The binding site on SecA, the bacterial protein-export ATPase, posed a mixed chemical problem: a small nonpolar patch lay among acidic side chains, an arginine and the exposed backbone of several loops. A binder covering such a surface must compensate for the water it displaces from the polar groups.

Target sequence: MTTLSSSIADNVITYKVNDPINVDQFIHLLNRTSLGPRRPLDQRDTLAGMLTETDLLVTAWRGDELVGVARSVTDYHFCCYLSDLAVDETCQHGGIGRQLITHTAQQLKPQCRLILIAAPQAVDYYPKIGFETHPSAWHILAGDFLALKR

Starting minibinder, 92 residues: SEEDAAYAILFTMYQFFKENPEKAREALEAFKRLGPENAEEFFNEVASLMSGSEEGEKFRELLKKVKSEALKKRLALQVAKQLERIVEAADQ

All structures and binding effects described here were predicted computationally, and none is an experimental finding. The starting design contacted the target through its N-terminus and helices 1 and 5. Each mutant was made from, and compared with, the best binder so far, called the working design. All mutations were in the binder.

## Mutant 1: Y7→Q/Y14→N

In helix 1, Y7 hydrogen-bonded to the backbone of target I21 and lay against I21, V23, A48, L51 and T52. Binder Y14 hydrogen-bonded to target D19 and touched P20. Predicted binding was severely impaired, and the starting design was kept. The mutant could not be placed reliably, possibly because small amides left the nonpolar patch poorly covered.

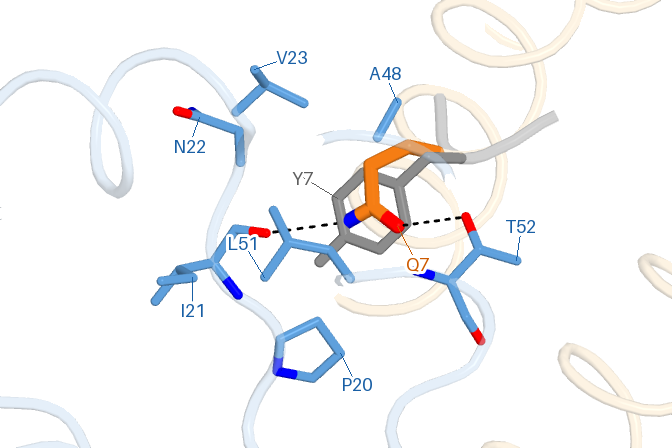
Y7→Q near target I21, V23, A48 and L51, with the old side chain gray, the new one orange and target residues blue. In every panel, a dashed line is a polar contact in that particular model; a bond that most other predictions lack is treated as absent in the text.

## Mutant 2: S1→K/D4→E

The N-terminal S1 hydrogen-bonded to target D45, and D4 in helix 1 formed a salt bridge with target R44. This mutant won on predicted affinity and became the working design. K1 and E4 both hydrogen-bonded to target D45 through their backbones, while E4 kept the salt bridge and added packing against R44. Glutamate's longer reach may have outweighed its proximity to the like-charged D45, although neither mutation was tested alone.

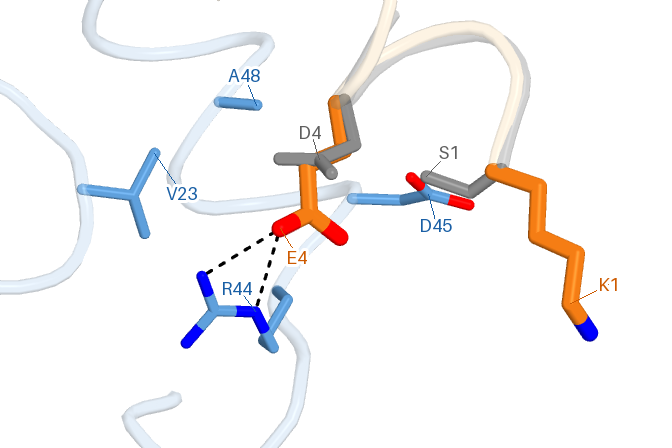
S1→K/D4→E beside target R44 and D45.

## Mutant 3: E4→V/F11→K

E4 paired with target R44, while F11, further along helix 1, rested on target P20, I21 and N22. The computed comparison came out far worse, and both mutations were discarded. No dependable binding mode emerged. Valine cannot form a salt bridge and lysine put charge at a packing position, so either could have been responsible.

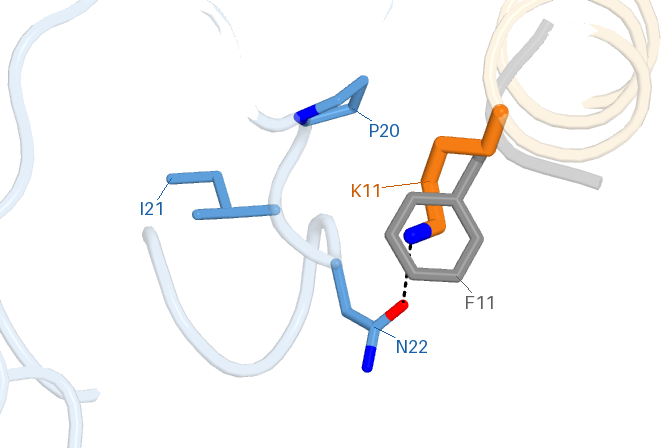
F11→K facing target P20, I21 and N22.

## Mutant 4: E3→N/Y14→F

E3 in helix 1 touched target D45, and Y14 lay against target D19 and P20. The mutant was expected to bind about as avidly as the working design, which was retained. N3 hydrogen-bonded to target D45 and reached A48 and G49, while F14 preserved the ring's packing. The added contacts brought no evident net benefit.

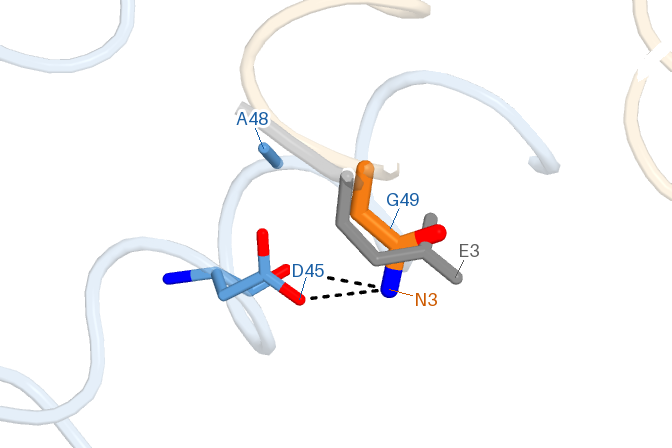
E3→N with target D45, A48 and G49.

## Mutant 5: Y7→L/F11→I

Y7 hydrogen-bonded to the target I21 backbone and contacted V23, A48, L51 and T52; F11 covered target P20, I21 and N22. Modelled binding improved, and both mutations were carried forward. L7 settled against target N22, A48 and L51, and I11 against P20 and N22. Binder Q82 gained a hydrogen bond to the target N18 backbone. The smaller aliphatic pair may have let the binder seat better, despite losing the tyrosine's hydrogen bond.

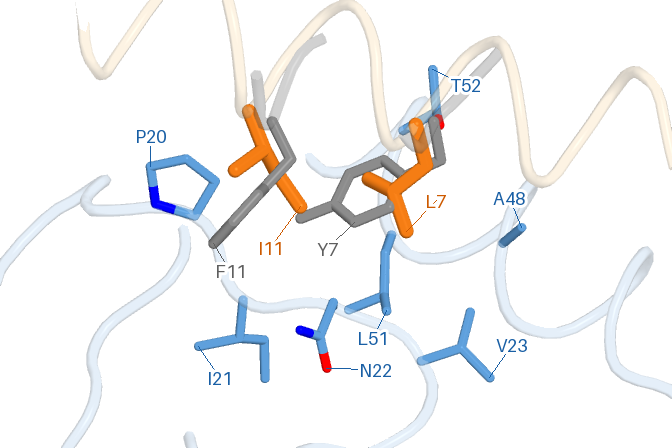
Y7→L/F11→I among target P20, N22, A48 and L51.

## Mutant 6: K1→S/L7→Y

The K1 backbone bonded to target D45, and L7 contacted target N22, A48 and L51. Against the working design, this double reversion lost on predicted affinity and was dropped. S1 bonded to target D45 and Y7 recovered its original contacts, but binder Q82 lost its bond to target N18. Together with mutant 5, this suggested that leucine fitted better than tyrosine, though serine may have contributed.

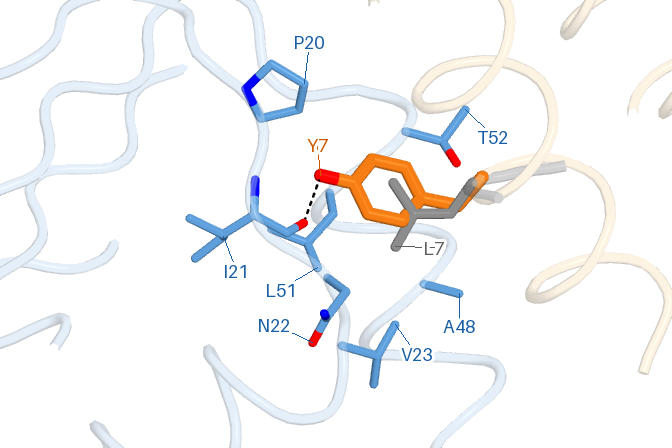
L7→Y near target I21, V23, L51 and T52.

## Mutant 7: L7→D/R85→L

L7 occupied the nonpolar patch. In helix 5, R85 lay against target N18 and hydrogen-bonded to Y76 and the D55 backbone. The prediction was far worse, leaving the working design unchanged. No reliable complex was obtained. Burying a carboxylate and removing arginine's hydrogen-bond donors were both plausible causes.

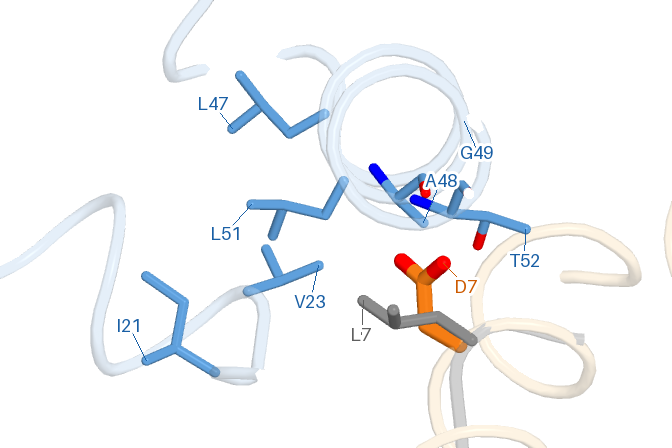
L7→D, overlaid on the earlier design's pose, with target V23, A48 and L51.

## Mutant 8: E4→D/Q78→R

E4 touched target V23 and paired with R44; Q78 in helix 5 touched target T52 and hydrogen-bonded to E53. The mutant was expected to bind less avidly and was not kept. D4 retained the salt bridge without reaching V23, and R78 formed salt bridges with target E53 and D55. The shorter acid, or the accompanying loss of binder Q82's bond to target N18, may have outweighed these gains.

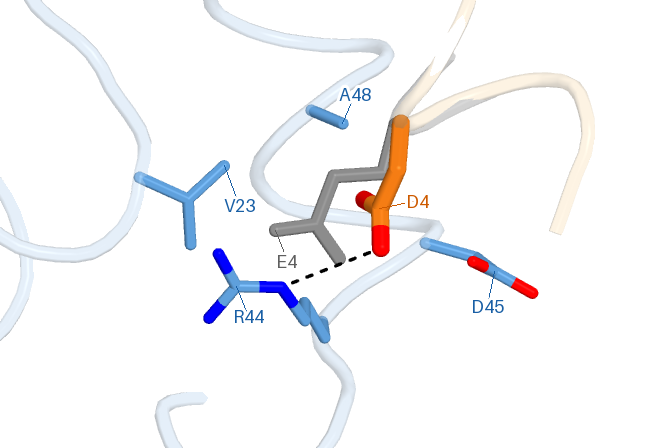
E4→D beside target V23, R44 and D45.

## Mutant 9: E3→L/Q78→R

E3 sat against the like-charged target D45, and Q78 contacted target T52 and E53. Predicted binding was essentially unchanged, so the working design stood. L3 still touched target D45, and R78 again paired with E53 and D55, but binder K81 lost its own salt bridge to D55. The new arginine may partly have replaced an existing interaction.

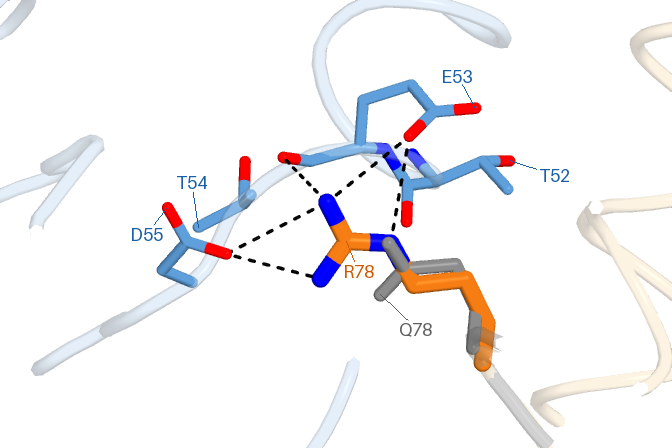
Q78→R facing target T52, E53 and D55.

## Mutant 10: L75→N/R85→E

L75 in helix 5 only grazed target T52, whereas R85 engaged target N18, D55 and Y76. The mutant lost heavily on computed affinity and was set aside. Its position on the target was unresolved. Glutamate lacks arginine's donors and would bring negative charge toward target D55, making it the likelier, though unproven, cause.

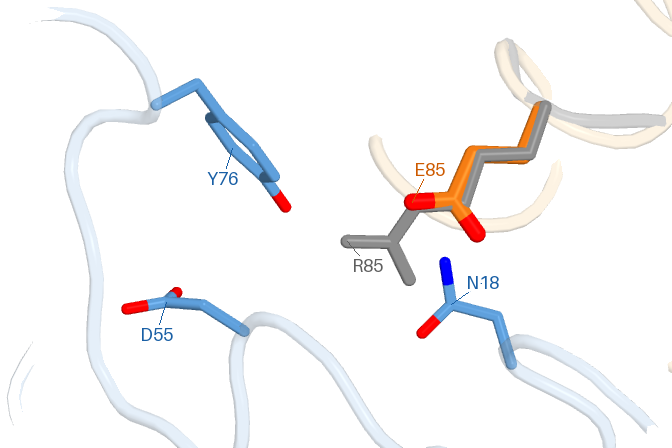
R85→E, overlaid on the earlier design's pose, with target N18, D55 and Y76.

## Mutant 11: E4→D/R85→I

E4 paired with target R44, and R85 bonded to target Y76 and the D55 backbone. The modelled result was far worse than the working design, which remained in place. No credible docking arrangement was found. Because mutant 8 had kept a defined interface with D4, losing R85 probably accounted for much of the damage.

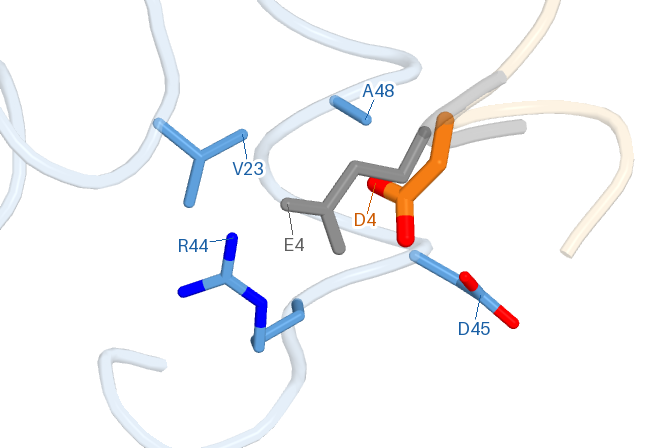
E4→D near target V23, R44, D45 and A48.

## Mutant 12: E3→R/L7→M

E3 abutted target D45, and L7 lay against target N22, A48 and L51. This binder was expected to bind far less avidly and was discarded. R3 formed a salt bridge with target D45, while M7 touched L51 and T52 but not N22 or A48. Flexible methionine may have filled the patch less well, but the contacts did not explain so large a loss.

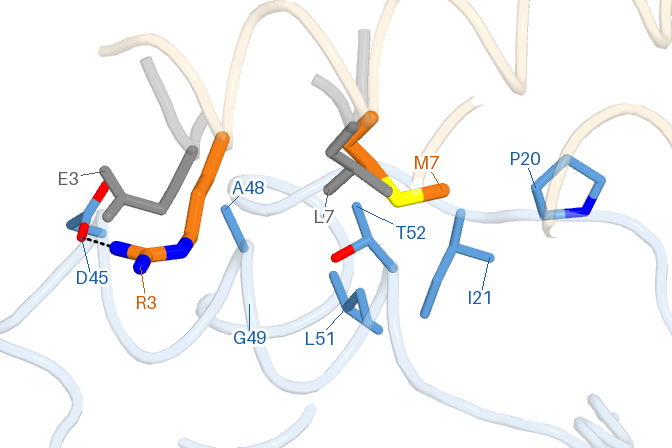
E3→R/L7→M with target D45, A48, L51 and T52.

## Mutant 13: E4→L/L7→R

E4 supplied the salt bridge to target R44, and L7 covered target A48 and L51. Predicted binding was greatly impaired, and neither mutation was retained. No trustworthy interface remained to inspect. The pair probably mismatched both sites, with a hydrocarbon facing a charge and a charge facing hydrocarbons.

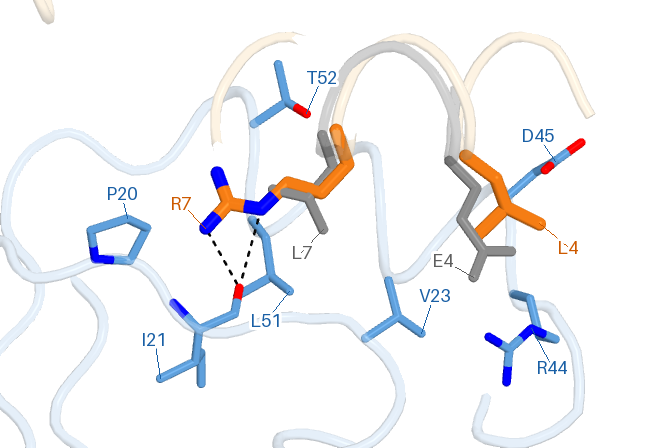
E4→L/L7→R among target V23, R44, D45 and L51.

## Mutant 14: E3→Q/E4→K

Both glutamates lay near target D45, and E4 also contacted target V23 and R44. Against the working design, the mutant lost by a wide margin on predicted affinity and was dropped. Its binding geometry was uncertain. Since other neutral residues had been tolerated at position 3, repulsion between K4 and target R44 was the likelier explanation.

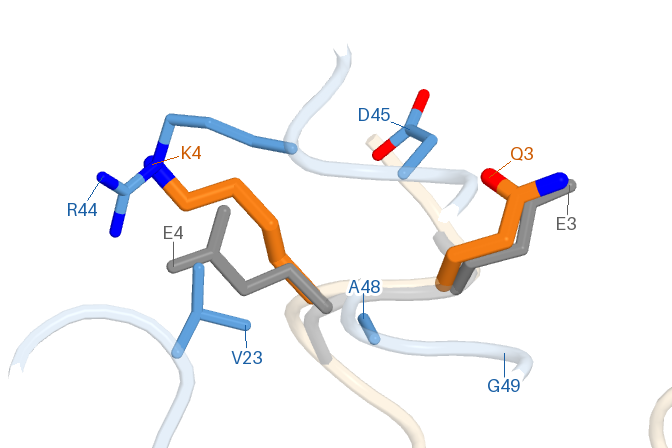
E3→Q/E4→K, overlaid on the earlier design's pose, beside target R44 and D45.

## Mutant 15: K1→D/Y14→N

K1 bonded through its backbone to target D45, and Y14 rested on target D19 and P20. The two designs were computed to be roughly equivalent, and the working design stayed. D1 touched target D45 despite their like charges; N14 hydrogen-bonded to target D19 and still touched P20. This apparent tolerance pointed to position 7 as the main problem in mutant 1.

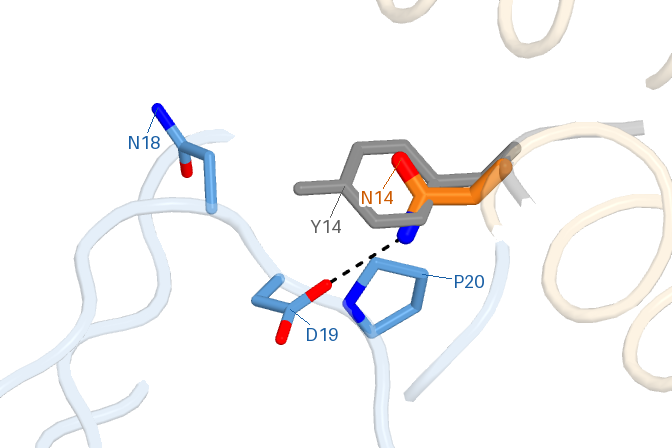
Y14→N with target N18, D19 and P20.

## Mutant 16: R74→M/L75→E

In helix 5, R74 formed a salt bridge with target E53, and L75 made marginal contact with target T52. Weaker binding was predicted, and the pair was not adopted. M74 lay against target T52 and E53, E75 stayed peripheral, and binder Q78 lost its bond to E53. Removing a positive charge and adding a negative one probably suited this acidic edge poorly.

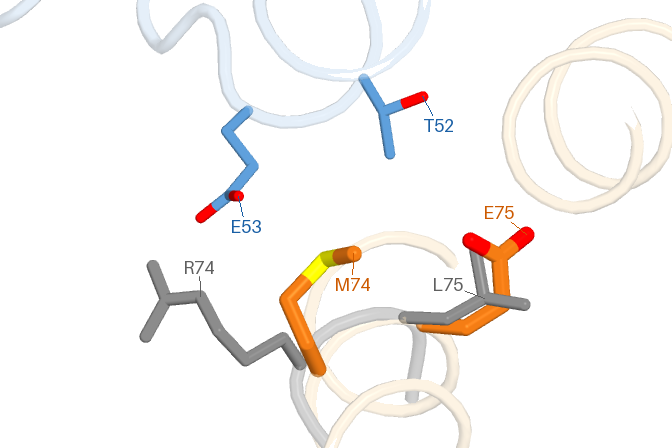
R74→M/L75→E facing target T52 and E53.

## Mutant 17: E3→N/Q78→R

E3 pressed against target D45, while Q78 touched target T52 and bonded to E53. Predicted binding improved, and this mutant became the working design. N3 hydrogen-bonded to the side chain and backbone of target D45 and contacted A48 and G49. R78 paired with target E53 and D55, although binder K81 again lost its salt bridge. Replacing repulsion with hydrogen bonds may have complemented the added positive charge. Neither mutation had brought a gain with other partners, so neither could be credited alone.

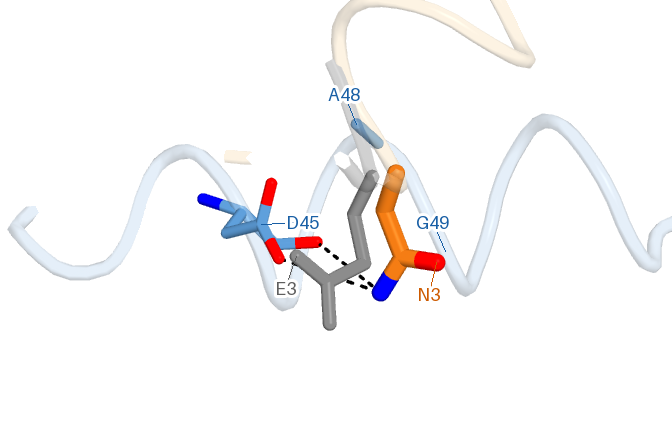
E3→N beside target D45, A48 and G49.

## Mutant 18: K1→S/N3→Y

K1 and N3 both hydrogen-bonded to target D45, and N3 also touched target A48 and G49. The mutant lost on modelled affinity and was not carried forward. S1 bonded to target D45, but Y3 merely rested against it, and the backbone bond from binder E4 disappeared. Lost hydrogen bonding may have mattered, although an effect of serine could not be excluded.

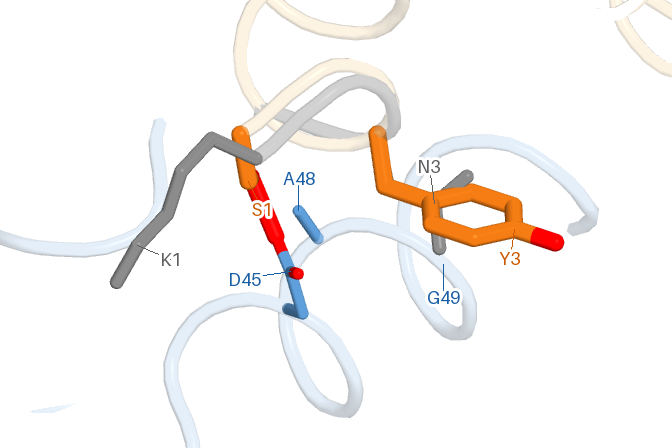
K1→S/N3→Y near target D45, A48 and G49.

## Final design and target preferences

Mutant 17 was the best design overall. It carried S1→K/E3→N/D4→E/Y7→L/F11→I/Q78→R, had a confidently modelled interface, and was predicted to bind far better than the start.

Final sequence: KENEAALAILITMYQFFKENPEKAREALEAFKRLGPENAEEFFNEVASLMSGSEEGEKFRELLKKVKSEALKKRLALRVAKQLERIVEAADQ

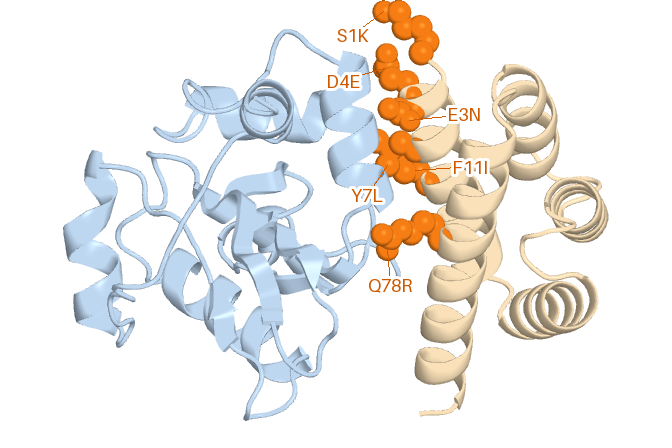
The final complex, with the target pale blue, the binder pale orange and side chains that differ from the start as orange spheres.

The predictions favored a nonpolar center flanked by matched polar groups, although paired mutations made each assignment an inference. On helix 1, they favored branched aliphatic residues: L7 against target A48 and L51, and I11 against target P20 and N22. Beside these, glutamate at position 4 paired with target R44, and asparagine at position 3 hydrogen-bonded to target D45. Positions 1 and 14 appeared more permissive.

On helix 5, the predictions favored arginines: R74 and R78 toward the acidic edge formed by target E53 and D55, and R85 for hydrogen bonds to target Y76 and the D55 backbone. The changes to avoid were those that accompanied the largest predicted losses, chiefly replacing R85, removing the acid at position 4, and putting a charged or small polar side chain into the center at position 7 or a lysine at position 11.